Binding an N-acetyltransferase family protein with a nanobody

The target is a bacterial N-acetyltransferase family protein: MKNKVEIIEATSADFHAIAMIYNEFIALGTATMDETLKTADDIAGWCQKFHDREKLYVLKEEDTTIGWGIIKRYSDREGYRFACETAVYITASQVGKGYGTMMKKHLIASCKKLNYKHLIAKIFANNKGSIAYNLNLGYTIVGTQQQIGFKNDRWQDVVIMQYIID

The starting nanobody, numbered sequentially along its chain: QVQLVESGGGSVQAGGSLRLSCAASGVTSSIFIMGWFRQAPGKQREFVAAINLIGGSTYYADSVKGRFTITRDNAKNTMYLQMDSLKPEDTAVYYCNAAAQLSKTKAKIYWGQGTQVTVSS

Modelled complex:
């Protein structure tokens, strides 16, 4: 029997779950340059600062939050108004089940409705799974930023990927 | 506050086994992930294994899959790393860590002091 899965805009009731999922990646030192664990108040702080074209979504299986996705404006400079960054985080126990692809498709559709034309993804170079599923969605590789980050006494390369909405 | 104390390190011949322990004390009910990292001389610290304490899911670095097993004794607030089929390249200082959600406004990562593992060829 397949469980009900849905993607909806986050409310304050979701902020603790979002923080807990993000903290999995922070604690493991993967998929994010953030080093400080987050709380529900930190997620609330993100949302308080949101522009009306910035969005936070949760992916729920039944009533359990198992992932989240975010759309952030690329820059406050007016010339960048059609560019955004997207990111997806799925709880590690639920990866490999297509949920990341499902959320990214939702973010792409949301970005179209919000009148973005250029979507950016920043992916740790060693995350071959994330790179592969973004390629399958129509993202292309812009390049690799060598030694752009430093985390856990390790230089980290980041692949920049883009998706151009026609 | 959370305190972590590693034990079980030592010297062993290649092909041997060791079991590391990480005992947690303090506000241990706030811990949601415990894990092991290691750092060999002249190398960067690297992830070894982790366990999510809510669902029991485990994660392993590719270099240790099939050889190392992480477990938790919830009653004793102790995490274990069973290291089998040890190789000289497993030689390192092994650190345990714990991520704790102390409140809706406070979360922190705690580290142990480290325990030496030496595998001779």
């Amino acid at each position: 029997m397949k469980n009900k899965v849905e993607i909806i805009e986050a409310t304050s009731a979701d902020f603790h779950a979002i923080a807990m999922i993000y903290n999995e990646f922070i604690a493991l030192g993967t998929a994010t340059m953030d080093e400080t664990l987050k709380t529900a108040d930190d997620i609330a702080g993100w949302c308080q600062k949101f522009h009306d074209r910035e969005k936070l979504y949760v992916l729920k299986e039944e009533d359990t939050t198992i992932g989240w996705g975010i759309i952030k404006r690329y820059s406050d400079r007016e010339g960048y108004r059609f560019a955004c960054e997207t990111a997806v985080y799925i709880t590690a126990s639920q990866v490999g089940k297509g949920y990341g692809t499902m959320m990214k498709k939702h973010l792409i559709a949301s970005c179209k409705k919000l009148n973005y034309k250029h979507l950016i993804a920043k992916i740790f170079a060693n995350n071959k799974g994330s790179i592969a599923y973004n390629l399958n969605l129509g993202y292309t590789i812009v390049g690799t930023q060598q030694q752009i980050g430093f985390k856990n006494d390790r230089w980290q390369d980041v692949v920049i990927m883009q998706y151009i909405i026609d | 506050q959370v305190q972590l104390v590693e034990s079980g390190g030592g010297s062993v011949q290649a092909g041997g086994s060791l079991r590391l322990s990480c005992a947690a004390s303090g506000v241990t009910s706030s811990i949601f992930i415990m894990g092991w990292f290691r750092q060999a001389p002249g190398k960067q610290r690297e992830f070894v294994a982790a366990i999510n304490l809510i669902g029991g899911s485990t994660y392993y670095a590719d270099s240790v899959k099939g050889r190392f097993t992480i477990t938790r004794d919830n009653a004793k607030n102790t995490m274990y790393l069973q290291m089998d089929s040890l190789k000289p390249e497993d030689t390192a200082v092994y650190y345990c860590n714990a991520a704790a959600q102390l409140s809706k406004t406070k979360a922190k990562i705690y580290w142990g002091q480290g325990t030496q593992v030496t595998v001779s060829s």

All structures and binding outcomes here are computational predictions, and none has been measured.

In round 1, is A50S+Y59F worth pursuing for binding? No, it is predicted to bind worse, so the starting design remains the baseline. In the binder's CDR2, Ala50 grazes target Leu28 and Tyr59 rests against target Ala92. The variant cannot be placed on the target with confidence. A new hydroxyl beside a greasy leucine could be costly, as could removing the tyrosine's hydroxyl, but the effects cannot be separated.

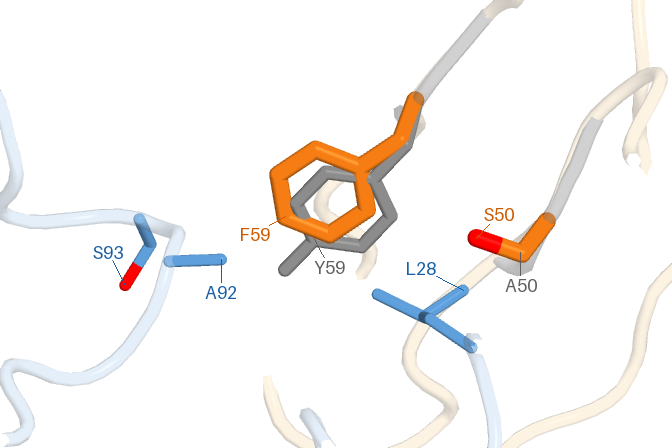
A50S+Y59F is laid onto the earlier pose near target Leu28, Ala92 and Ser93, with old side chains gray, new ones orange and target residues blue. The close-ups each come from a single predicted structure, whose polar contacts are dashed; the description keeps to bonds found in a majority of the models.

Would you expect Y59Q+Q101L to help the binder engage the target in round 2? No, it is expected to hinder engagement and is dropped. Gln101 in CDR3 lies against target His16 and Met20, and hydrogen-bonds to target Asn23 and the Lys38 backbone. Leucine cannot make those bonds, while glutamine at binder position 59 gives up the ring beside target Ala92. No reliable pose emerges, and either swap could be responsible.

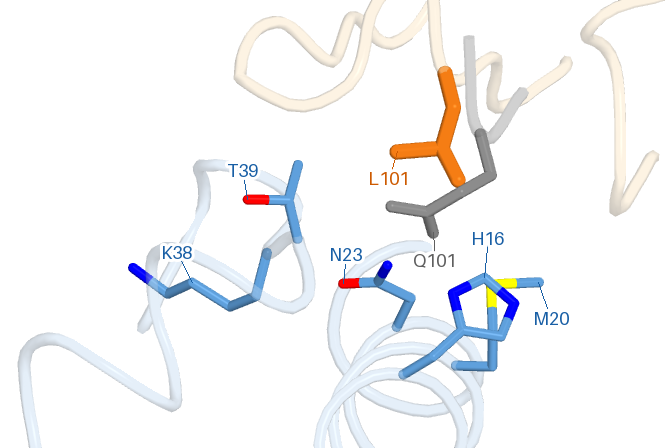
Q101L is shown with target His16, Met20, Asn23, Lys38 and Thr39.

What consequence do you predict for Y59R in round 3? Probably no change in engagement, so the baseline stands. The CDR2 side chain moves from target Ala92 to target Leu28 and Thr30, hydrogen-bonding to the threonine. Binder Gln39 and Gln44 gain bonds to target Asp153 and the Trp155 backbone, respectively, while binder Gln101 loses its bond to target Lys38. Gains and losses may simply balance.

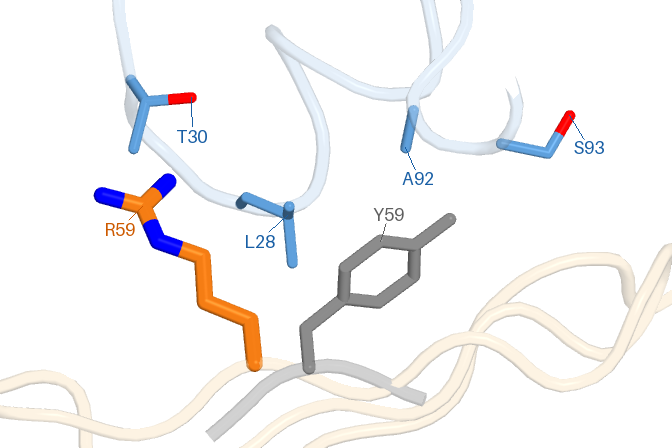
Y59R is shown with target Leu28, Thr30, Ala92 and Ser93.

Does T105S make the binder stick better in round 4? Yes, it improves predicted binding and becomes the baseline. This CDR3 position sits against Asp41 in a target helix both before and after. Serine keeps the hydroxyl and sheds a methyl group, which may ease the fit beside the acid. The contacts do not explain the gain, since the only change is that binder Gln101 loses its bond to the target's Lys38 backbone.

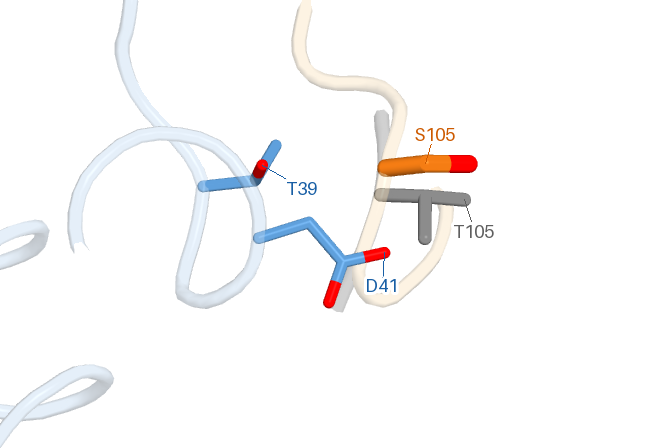
T105S is shown with target Thr39 and Asp41.

In round 5, does S105P+K106R leave binding better or worse than the baseline? Far worse in the prediction, and the pair is discarded. Binder Ser105 lies against target Asp41, and Lys106 only brushes target Thr39. The variant has no dependable pose. Proline restricts the backbone and may distort this stretch of CDR3, though a contribution from arginine cannot be excluded.

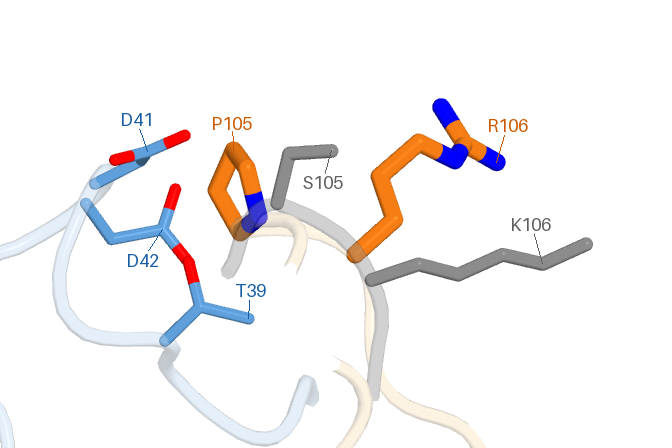
S105P+K106R is laid onto the earlier pose near target Thr39, Asp41 and Asp42.

Is the round 6 variant, I33E+S105G, worth pursuing? No, its predicted binding is far worse, and it is set aside. Ile33 in CDR1 rests on target Glu24 and Ala27, so a glutamate there would put like charges together. Glycine at binder position 105 removes the side chain meeting target Asp41 and may loosen CDR3. With no convincing pose, both explanations remain tentative.

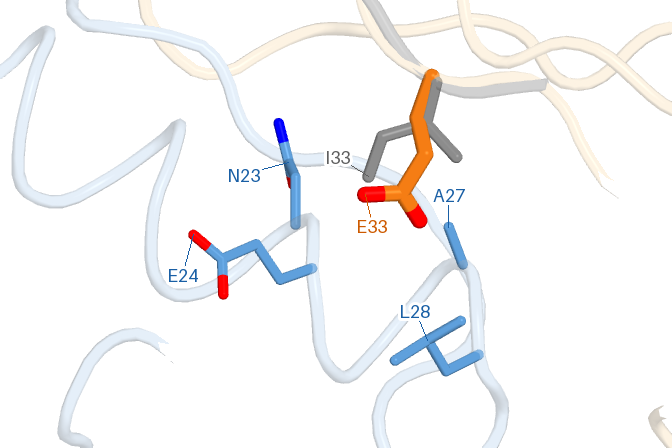
I33E is laid onto the earlier pose near target Asn23, Glu24, Ala27 and Leu28.

Would you expect Q101M to help in round 7? Yes, it is predicted to help and joins T105S in the baseline. By now, binder Gln101 sits against target His16 and Thr39, and methionine keeps those partners. Nearby, binder Lys104 gains contact with target Asp41. A flexible, unbranched, nonpolar chain may suit this spot better than an amide. Leucine's poorer result came with another swap, so it says little about branching.

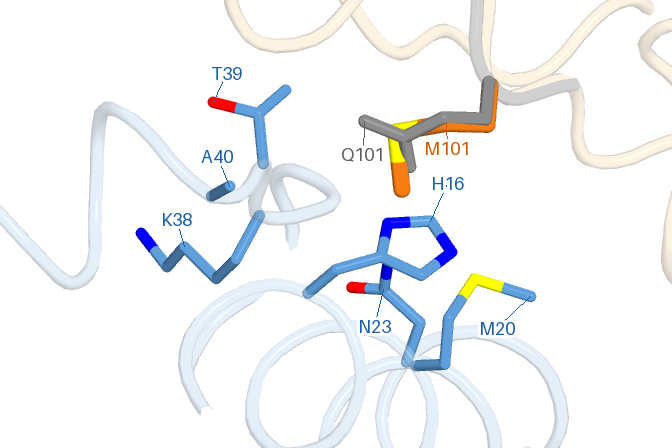
Q101M is shown with target His16, Met20, Asn23, Lys38, Thr39 and Ala40.

What do you predict for F32W in round 8? Probably much weaker engagement, so phenylalanine stays. Phe32 in CDR1 nestles against Met20 and Asn23 on a target helix and Leu37 in a target loop. With tryptophan, the binder's position becomes uncertain. The larger ring system may not fit the space that phenylalanine fills.

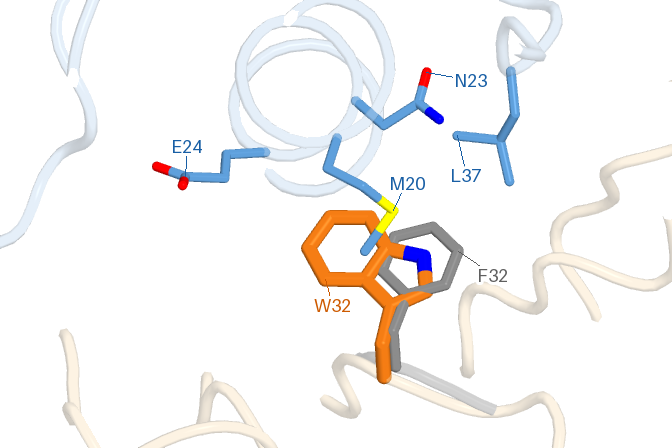
F32W is shown with target Met20, Asn23, Glu24 and Leu37.

Does S105N+I109S make the binder stick better in round 9? No, modelled binding is far worse, and neither swap is kept. In CDR3, Asn105 still meets target Asp41, but Ser109 hardly reaches target Leu37, which isoleucine lay against. Binder Lys104 also loses both its packing and its backbone hydrogen bond with target Asp41. Lost hydrophobic contact and a disturbed loop could each contribute.

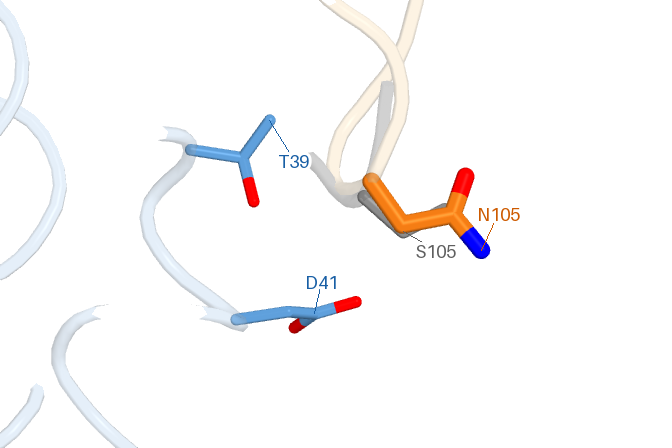
S105N is shown with target Thr39 and Asp41.

In round 10, does F32I leave binding better or worse? Worse by prediction, so the baseline holds. The binder's isoleucine only skims target Met20 and Asn23 and no longer reaches Leu37. Binder Met101 shifts from target Thr39 toward Ala19 and Met20, and binder Gln44 gains a bond to the target's Asp153 backbone. Hydrophobicity alone seems insufficient at position 32 without the ring's reach and flat shape.

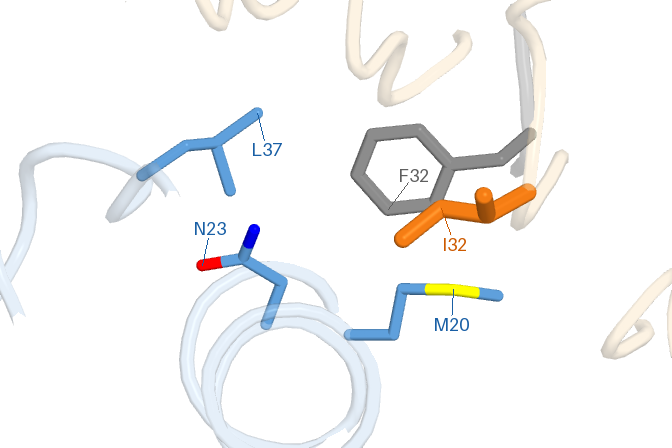
F32I is shown with target Met20, Asn23 and Leu37.

Is S57T+I109L worth pursuing in round 11? Yes, it is predicted to bind better, and both swaps enter the baseline. Leu109 in CDR3 keeps the contact with target Leu37 and adds target Ala27. Thr57 in CDR2 remains peripheral, grazing target Ala92 as well as Ser93. Binder Phe32 loses contact with target Leu37, as does binder Lys104 with target Asp41. The leucine's wider nonpolar contact is a plausible cause, but neither swap is tested alone.

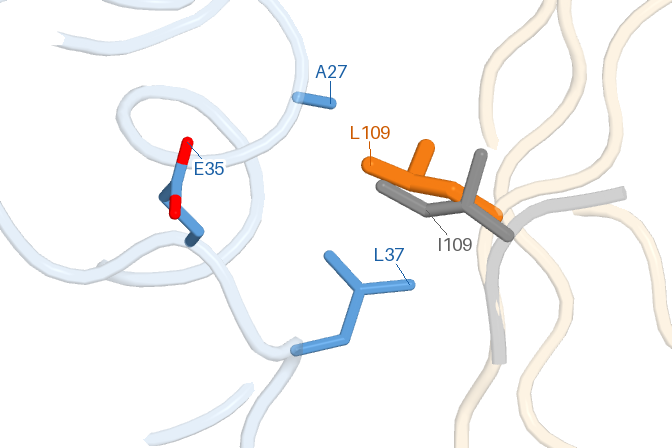
I109L is shown with target Ala27, Glu35 and Leu37.

Would you expect I54L to help in round 12? No, predicted engagement seems unaffected, and isoleucine stays. Either side chain at this CDR2 position merely brushes target Met20. Exchanging similar hydrophobic residues at the rim probably changes too little to matter.

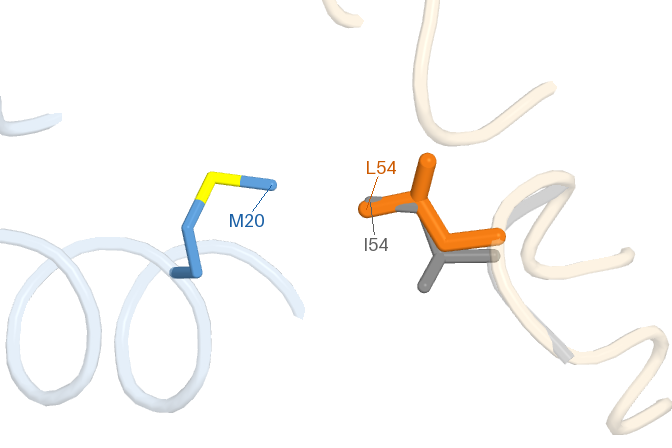
I54L is shown with target Met20.

What do you predict for F32W on the updated baseline in round 13? Probably much weaker engagement again, and it is dropped. The binder's tryptophan keeps target Met20 and Asn23 and extends to Glu24, while binder Met101 gains target Met20. However, binder Ile33 loses its packing on target Glu24, binder Tyr59 loses its hydrogen bond to that glutamate, and binder Ala99 leaves target Leu37. The bulky ring appears to win contact at its neighbours' expense.

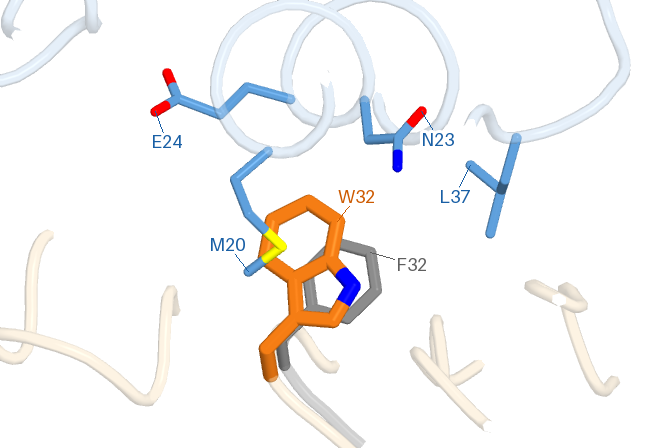
F32W is shown with target Met20, Asn23, Glu24 and Leu37.

Does F32N make the binder stick better in round 14? No, computed binding is far worse, and the baseline is retained. The binder's asparagine holds target Met20 but loses Asn23, and binder Met101 leaves target Thr39. Binder Lys104 gains a backbone bond to target Ala40 and contact with Asp41, apparently without compensating. Larger, aliphatic and polar replacements have all fared worse, suggesting that this site needs phenylalanine's size and character together.

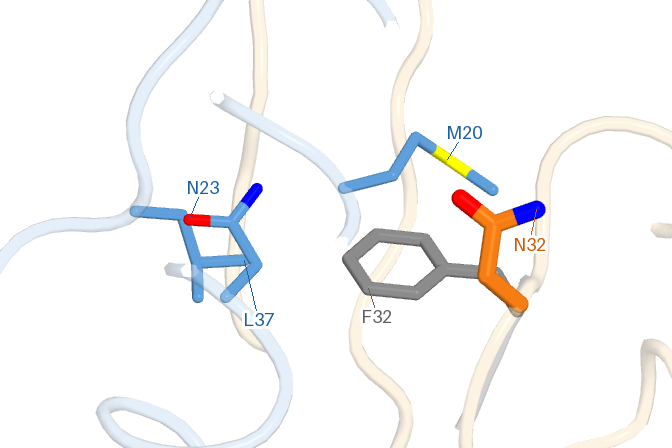
F32N is shown with target Met20, Asn23 and Leu37.

In round 15, does N52L leave binding better or worse? Far worse in the model, so asparagine stays. Asn52 in CDR2 scarcely meets target Glu24, whereas leucine presses against it, and binder Ile33 loses its own contact there. The leucine may displace Ile33 and cover the carboxylate without offering it a polar partner.

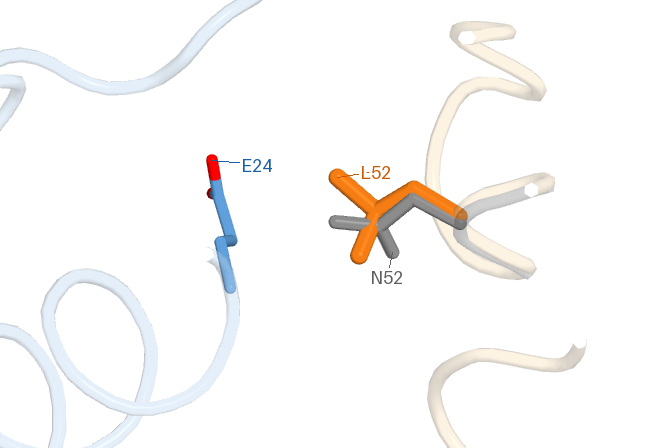
N52L is shown with target Glu24.

Is G55T+N97M worth pursuing in round 16? Yes, it is predicted to bind better and becomes the baseline. In CDR3, Asn97 only grazes target Ala27, while methionine settles against it. Position 55 in CDR2 has no consistent target contact as either residue. Binder Lys104 regains target Asp41, binder Gln44 trades its bond to the target's Trp155 backbone for one to the Asp153 backbone, and binder Ala99 leaves target Leu37. Better nonpolar contact at Ala27 may explain the gain, though threonine could act through loop shape.

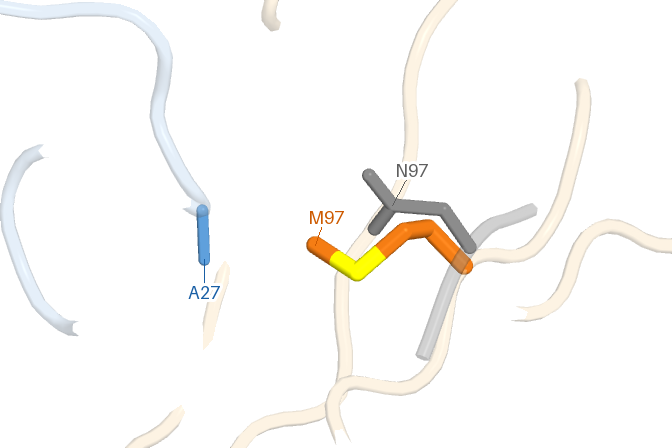
N97M is shown with target Ala27.

The best design carries G55T+S57T+N97M+Q101M+T105S+I109L. It has a confidently modelled interface and is predicted to bind far better than the start.

Its sequence is: QVQLVESGGGSVQAGGSLRLSCAASGVTSSIFIMGWFRQAPGKQREFVAAINLITGTTYYADSVKGRFTITRDNAKNTMYLQMDSLKPEDTAVYYCMAAAMLSKSKAKLYWGQGTQVTVSS

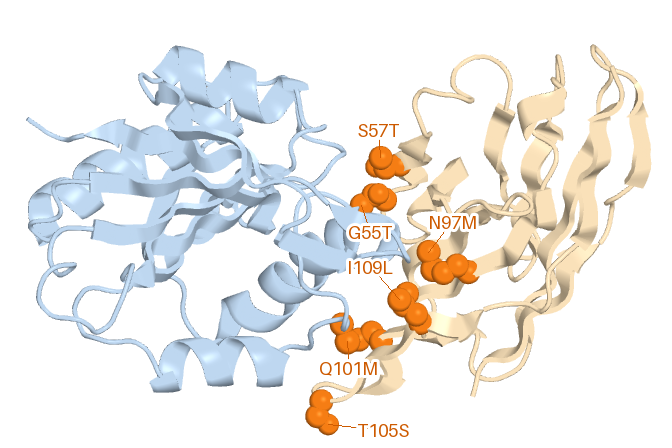
The whole final complex shows the target in pale blue and the binder in pale orange, with side chains that differ from the start as orange spheres.

The predictions favor a binder that lays well-fitted nonpolar side chains over the target's helical face and neighbouring Leu37. They prefer phenylalanine at binder position 32, against target Met20, Asn23 and Leu37, and methionine at 101, against target His16 and Thr39. Binder Met97 and Leu109 cover target Ala27, although each arrived with a partner swap. Binder Phe37, Phe47, Ala50 and Tyr59 surround target Leu28, with arginine tolerated at 59.

The polar contacts favored in the models come from the backbone of binder Lys104, bonded to target Thr39 and Asp41, and from framework Gln44 beside target Asp153. A small serine suits binder position 105. Near target Glu24, the predictions favor keeping binder Ile33 and Asn52, and avoiding tryptophan, isoleucine or asparagine at 32 and leucine at 52. On the weaker evidence of paired swaps, they also discourage an acid at 33, proline, glycine or asparagine at 105, and a small polar residue at 109.